Mutational analysis of a minibinder against an ArsR family transcriptional regulator

The target was an ArsR family transcriptional regulator from unclassified Chloroflexota, or possibly one domain of it, with the sequence: MQVYKAQADLIKALAHPTRLQILEILAVEESCVCHLTAILSQRQPYVSQQLMTLRNAGLVLDRKDGVMVYYRLAAPCIATLITLTRQLVSEAEGSLAFPPVPRSPVSGCPCPKCQGVGCWN

The starting design was a minibinder of 67 residues, with the sequence: NEELDRLYELAIEKGSKDDEIGRDFVREFYEEYSDEGDLEDLADTAVFLYKQMREKGFTSFDDYMNQ

Co-folded model of the target and the binder:
Amino acid sequence: MQVYKAQADLIKALAHPTRLQILEILAVEESCVCHLTAILSQRQPYVSQQLMTLRNAGLVLDRKDGVMVYYRLAAPCIATLITLTRQLVSEAEGSLAFPPVPRSPVSGCPCPKCQGVGCWN
Amino acid sequence: NEELDRLYELAIEKGSKDDEIGRDFVREFYEEYSDEGDLEDLADTAVFLYKQMREKGFTSFDDYMNQ
């Protein structure tokens, strides 16, 4: 059944710790790669690849603003989905708590919201 | 390492035959990211990162990944 395969493929794109964290951050505000790498403490090429995977799955969109590329959730319902998965984990694992998502400005992040200048350079 | 060998085989299958992914690249990727996903996801990521590294003219995993 093609619709269930499409649904499964979407869920496969979600089934990754770093990709879930990216979606959680983007649910708060759109972000550039440098902002995401600063929050996640990950290597930029790795984060960029995870964003590409999410974009190919239709979960994020990008836009260019000058030299900056910003990513955002493709639809509001994605944020709702992430929230529901977090609730399921919390109900099943009572003692686990999700950390708060940092907002701009983030220390050490070169992005415009954190530094006022483009993070591509 | 049986899992690394399996990852390398998957990466070879998924990757370009014109510029085949190297075992050293796969090993360095595996050492850092083996906990992040299943083998299919890891292989997809490794192949794509290798392609990007080569397109940008890097020859070393660490040099590329520290960009």
């Amino acid at each position: 059944m093609q619709v269930y395969k499409a649904q499964a493929d979407l869920i496969k794109a979600l089934a990754h710790p770093t990709r879930l964290q990216i979606l959680e951050i983007l649910a708060v505000e759109e972000s550039c790669v440098c902002h995401l790498t600063a929050i996640l403490s990950q290597r930029q090429p790795y984060v960029s690849q995870q964003l590409m995977t999410l974009r190919n799955a239709g979960l994020v969109l990008d836009r260019k603003d000058g030299v900056m590329v910003y990513y955002r959730l493709a639809a509001p319902c994605i944020a709702t989905l992430i929230t529901l998965t977090r609730q399921l984990v919390s109900e099943a694992e009572g003692s686990l708590a999700f950390p708060p998502v940092p907002r701009s400005p983030v220390s050490g992040c070169p992005c415009p919201k954190c530094q006022g200048v483009g993070c591509w350079n | 390492n049986e899992e690394l060998d399996r990852l390398y085989e998957l990466a070879i299958e998924k990757g370009s035959k014109d510029d085949e992914i190297g075992r050293d690249f796969v090993r360095e990727f595996y050492e850092e990211y083996s906990d992040e996903g299943d083998l299919e996801d890891l292989a997809d990521t490794a192949v794509f990162l290798y392609k990007q590294m080569r397109e940008k003219g890097f020859t070393s995993f660490d040099d590329y990944m520290n960009q």

The site on the target comprised the helical residues P17, T18, R19, P45, Y46, Q49 and Q50, together with the loop residues H16, Q42 and R43. In the starting design, F29 and Y33 of binder helix 2 lay against target Y46, and E32 formed a salt bridge with target R43. From the following loop, binder E36 reached target H16, T18 and Y46. Helix 3 paired D41 with target R19 and laid T45, F48 and L49 along the surface formed by target P45, Y46 and Q49. In helix 4, Y64, M65 and N66 gathered around target R43 and P45.

All structures were computed, and every statement about binding rests on a prediction for the interface rather than a measurement. Each variant was compared with the parent sequence, meaning the best design available at that point.

The first variant combined D62A and M65I in helix 4, and gave a large predicted loss of binding. In the parent sequence, M65 rested against target R43 and P45, while D62 only grazed R43. The variant could not be placed on the target with confidence. Removing a negative charge near an arginine and replacing a flexible methionine with a β-branched residue could each have been costly, but their effects were not separable.

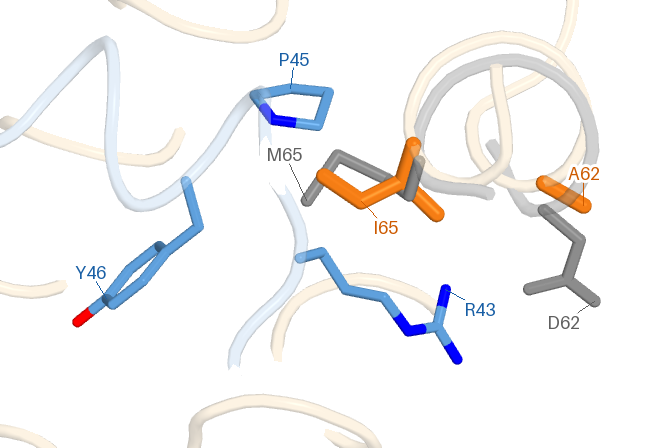
D62A and M65I with target R43, P45 and Y46; in all close-ups, old side chains are gray, new ones orange and target residues blue. Each close-up shows one of several predicted models, with close polar atoms joined by dashes; only those that persist from model to model count as bonds in the text.

Y33K, in helix 2, was predicted to weaken binding. The lysine still lay against target Y46, as the tyrosine had, and both it and binder E36 gained hydrogen bonds to target Q42. These polar contacts apparently did not compensate for the missing ring, which suggested that a broad aromatic face suited the surface beside Y46 better than a slender, charged chain.

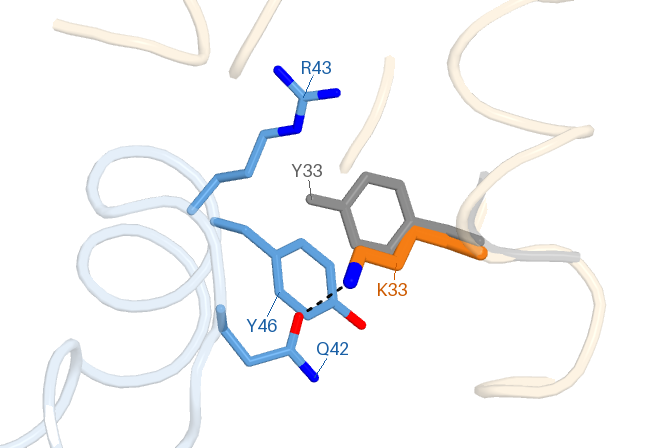
Y33K shown with target Q42, R43 and Y46.

With Y64V in helix 4, predicted binding was much weaker. The tyrosine had covered target P45, whereas valine scarcely reached it, and the neighbouring binder residue M65 also lost its contact with the proline. Binder Y33 gained a hydrogen bond to target Q42 and binder D41 met target H16, without offsetting the loss. Proline rings stack favourably on aromatic side chains, and valine was probably too small a substitute. The starting design remained the parent sequence.

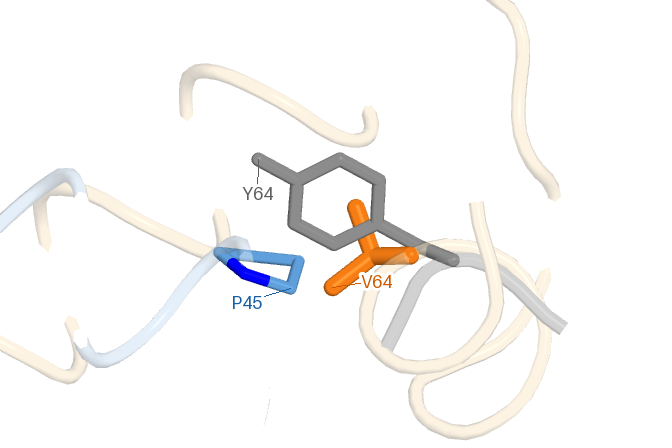
Close-up of Y64V and target P45.

The mutation D62E, also in helix 4, produced a predicted gain. Aspartate had made only marginal contact with target R43, but glutamate formed a salt bridge with it. As the charge was unchanged, the likely advantage was reach, with the extra methylene group carrying the carboxylate close enough to pair with the arginine. D62E was carried forward into the parent sequence.

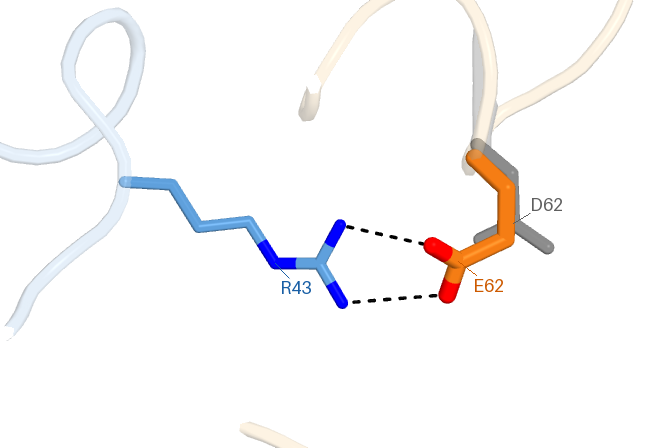
D62E shown with target R43.

At the adjacent position, F61Q was predicted to weaken binding greatly. The phenylalanine had only brushed target R43, and the glutamine made no consistent contact with the target, so the contacts did not explain the size of the effect. F61 may have supported the binder's own fold, although this was not established.

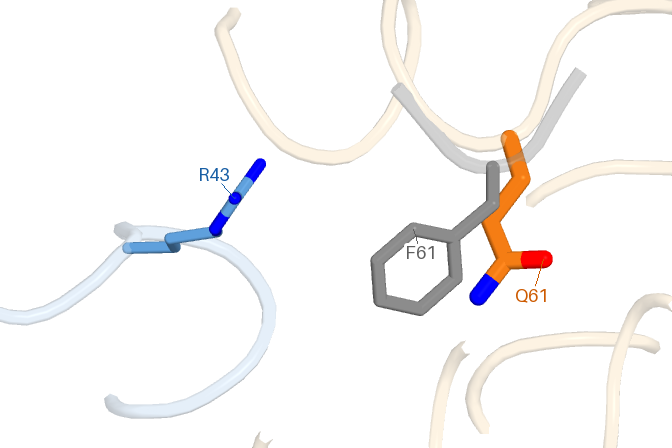
Close-up of F61Q and target R43.

Pairing E32L in helix 2 with E36R in the loop led to a large predicted loss. Leucine gave up the salt bridge and most of the packing that E32 had made with target R43. Arginine kept the contacts of position 36 with target H16 and T18, but neither touched nor hydrogen bonded to target Y46. Binder Y33 gained a hydrogen bond to target Q42. Both mutations made the binder less negative opposite a site bearing R19 and R43, and either could have been responsible.

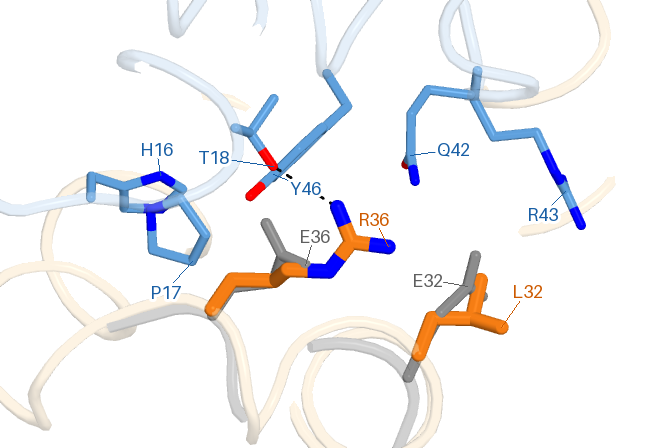
E32L and E36R with target H16, P17, T18, Q42, R43 and Y46.

With Y33W, predicted binding was stronger. The tryptophan preserved the contact between helix 2 and target Y46, extended it to target R43, and formed a hydrogen bond with target Q42. Lysine at this position had also bonded to Q42 yet fared worse, so the benefit probably came from the indole supplying a wide aromatic surface along with a hydrogen bond donor. The parent sequence now carried Y33W and D62E.

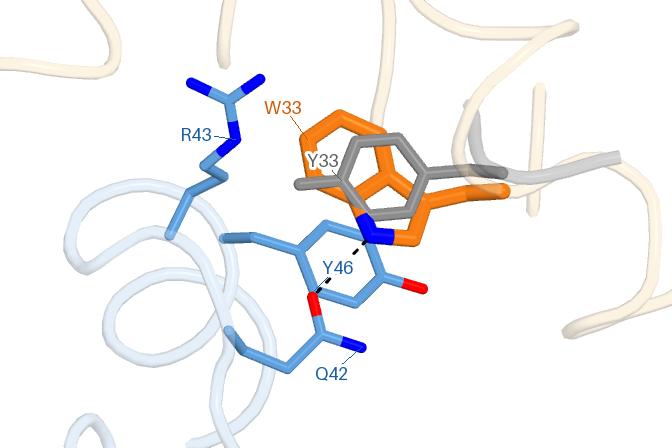
Y33W shown with target Q42, R43 and Y46.

Y64F left predicted binding essentially unchanged. Phenylalanine lay against target P45 just as tyrosine had. Taken with the valine variant, this implied that the ring was the useful part of this helix 4 residue and that the hydroxyl group contributed little. The parent sequence retained Y64.

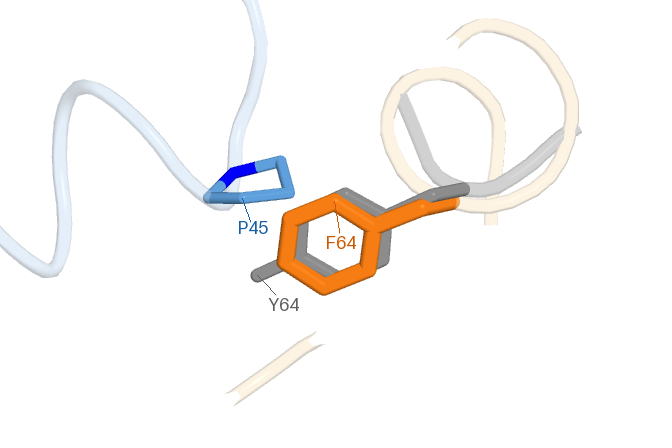
Close-up of Y64F and target P45.

The next variant, W33Y with E36Y, showed a large predicted loss. Returning position 33 to tyrosine removed its contacts with target Q42 and R43. In the loop, Y36 kept the backbone hydrogen bond to target H16, but engaged Q42 in place of the side-chain contacts that glutamate had made with H16, T18 and Y46. The reversion undid an earlier gain, and the greater size of this loss suggested that replacing the glutamate added a cost of its own.

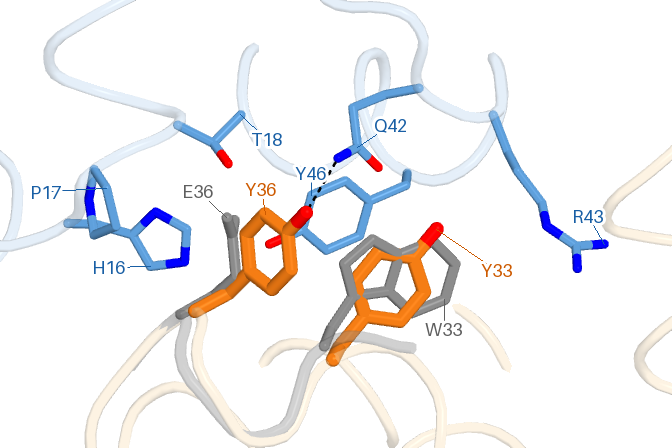
W33Y and E36Y with target H16, P17, T18, Q42, R43 and Y46.

Together, E36D in the loop and Y64I in helix 4 were predicted to weaken binding. Aspartate preserved the contacts with target H16, T18 and Y46, and added a hydrogen bond to the T18 backbone. Isoleucine, like valine before it, hardly reached target P45, and binder N66 lost its hydrogen bond to target R43. The contacts therefore pointed towards Y64I, although neither mutation was examined alone.

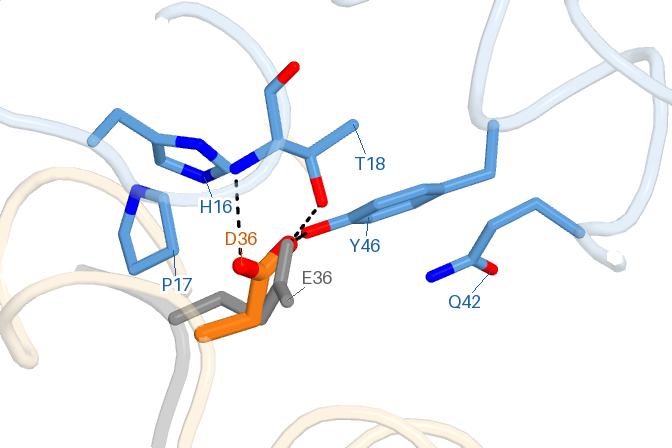
E36D shown with target H16, P17, T18, Q42 and Y46.

E32D in helix 2, combined with D35E in the loop, brought a predicted loss. D32 maintained the salt bridge with target R43 but no longer lay against that residue. Position 35, previously in glancing contact with target P17, had no stable partner on the target as glutamate. Binder F29 also parted from target Y46, and binder N66 lost its hydrogen bond to R43. Since both charges were conserved, side-chain length appeared to matter at one or both positions.

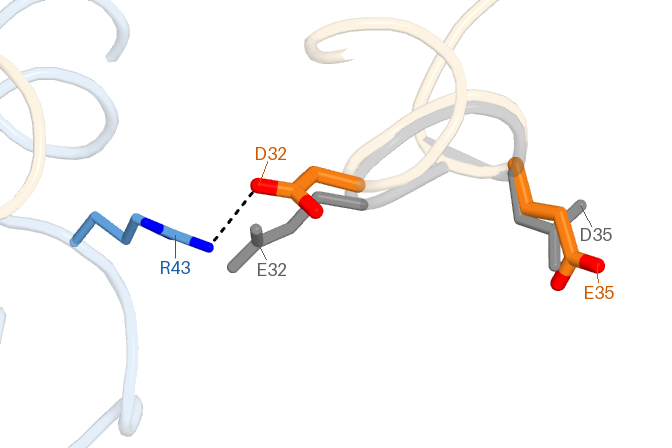
Close-up of E32D and D35E with target R43.

F48K, in helix 3, made predicted binding far weaker. The phenylalanine had rested on target Q49, and with lysine in its place no reliable binding orientation emerged. A positive charge may have been poorly tolerated near a site that already contained arginines, or too costly to shield from water at the interface.

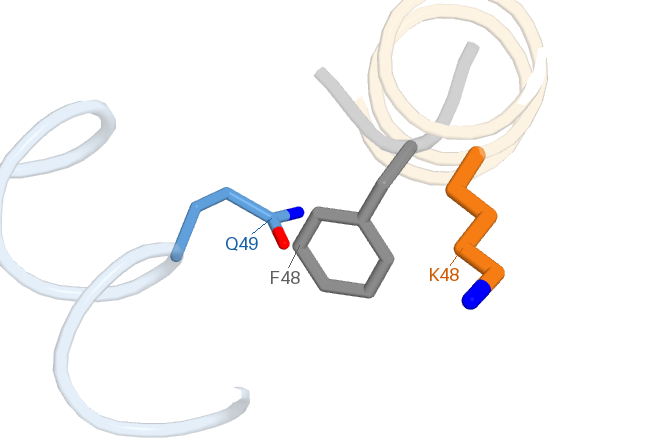
F48K shown with target Q49.

The variant carrying E36Q and E62I also incurred a large predicted loss. In the parent sequence, E36 hydrogen bonded to target H16, T18 and Y46, and E62 paired with target R43. The modelled complex of the variant was too uncertain for contacts to be assigned. Each mutation removed a carboxylate, which was consistent with a preference for acidic partners at this site but did not reveal which position mattered more.

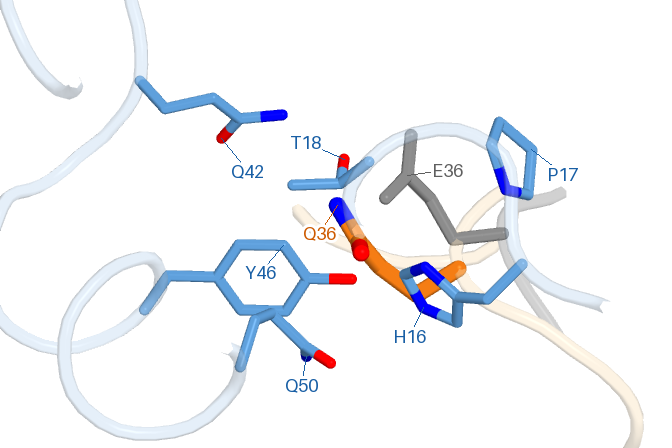
E36Q, superimposed on the pose of the parent sequence, with target H16, P17, T18, Q42, Y46 and Q50.

W33V was predicted to weaken binding severely. Tryptophan had spanned target Q42, R43 and Y46, and the valine variant had no dependable placement on the target. Valine is short, lacks a side-chain hydrogen bond donor and is a relatively poor helix former. The result agreed with the earlier indications that this helix 2 position favoured a large aromatic residue.

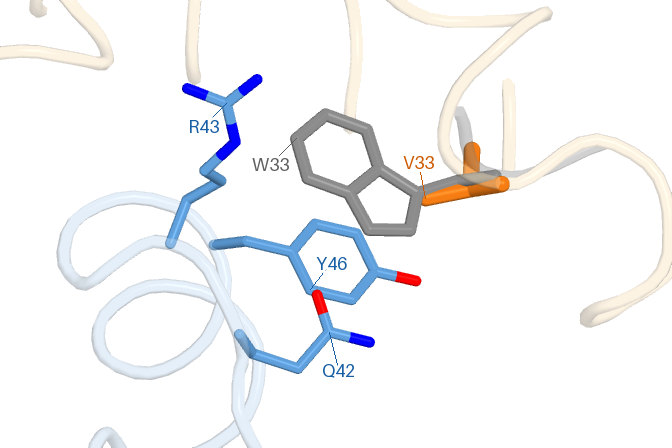
W33V, superimposed on the pose of the parent sequence, with target Q42, R43 and Y46.

When E36W in the loop was combined with F48Y in helix 3, predicted binding was much weaker. W36 leaned on target H16 and P17 but made none of the glutamate's hydrogen bonds, not even the one through the backbone. Y48 still contacted target Q49, and binder L49 gained a contact with target Y46. Disruption of the polar network at position 36 was the more plausible cause, though a contribution from F48Y could not be excluded.

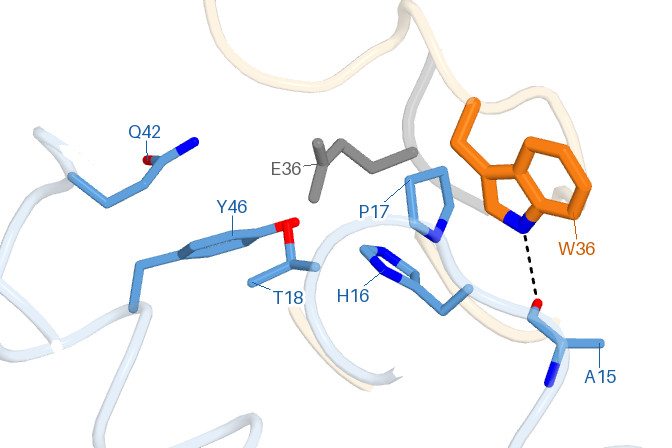
E36W shown with target A15, H16, P17, T18, Q42 and Y46.

F48A in helix 3, together with Q67S at the C terminus, yielded a predicted gain. Alanine remained in contact with target Q49, and the adjacent binder residue L49 now met target Y46 and Q49 as well as P45. Serine, like the glutamine it replaced, only skimmed P45. A smaller residue at position 48 may have allowed helix 3 to settle more closely on the target, but the gain could not be assigned to either mutation alone. Both were kept.

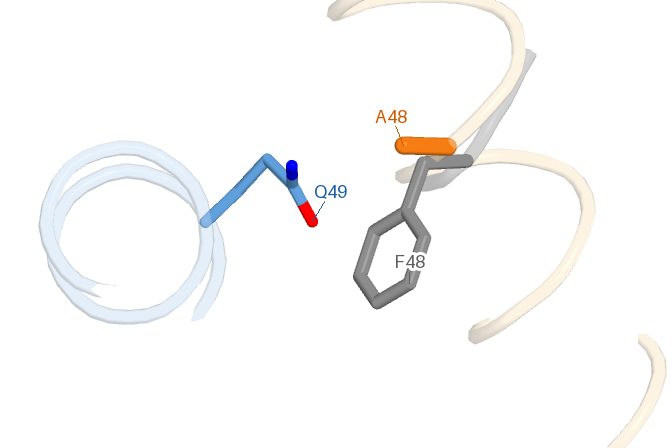
Close-up of F48A and target Q49.

This variant was the best design overall, and its predicted binding was far stronger than that of the starting design, with a confidently modelled interface. It carried Y33W, F48A, D62E and Q67S, in the sequence: NEELDRLYELAIEKGSKDDEIGRDFVREFYEEWSDEGDLEDLADTAVALYKQMREKGFTSFEDYMNS

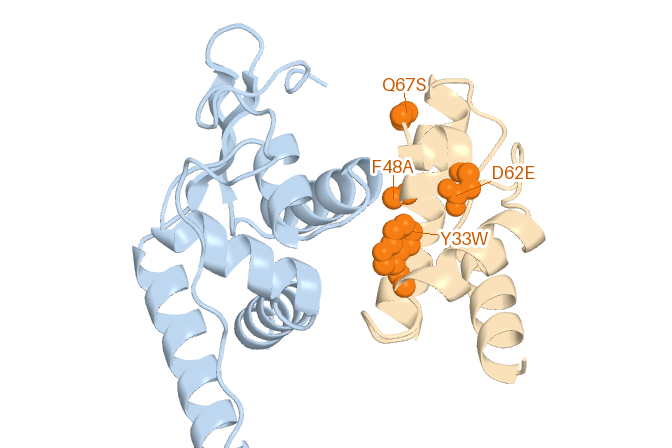
The final complex, with the target in pale blue, the binder in pale orange and the side chains that differ from the starting design as orange spheres.

Overall, the predictions favoured a binder that offered acidic side chains to the target's arginines and a nonpolar surface to its P45 and Y46. Glutamates at binder positions 32 and 62 paired with target R43, assisted by a hydrogen bond from N66, while binder D41 paired with target R19. Binder E36 linked target H16, T18 and Y46, and every variant lacking an acid there showed a large predicted loss, although each also carried a second mutation. Tryptophan was the best residue tried at position 33, where it spanned target Q42, R43 and Y46. Target P45 was best served by an aromatic ring at position 64, either tyrosine or phenylalanine, alongside binder L49 and M65. Alanine sufficed at position 48, at least in the company of Q67S. The predictions argued against lysine at positions 33 and 48, β-branched residues in place of the rings at 33 and 64, removal or shortening of the interface glutamates, and glutamine in place of F61.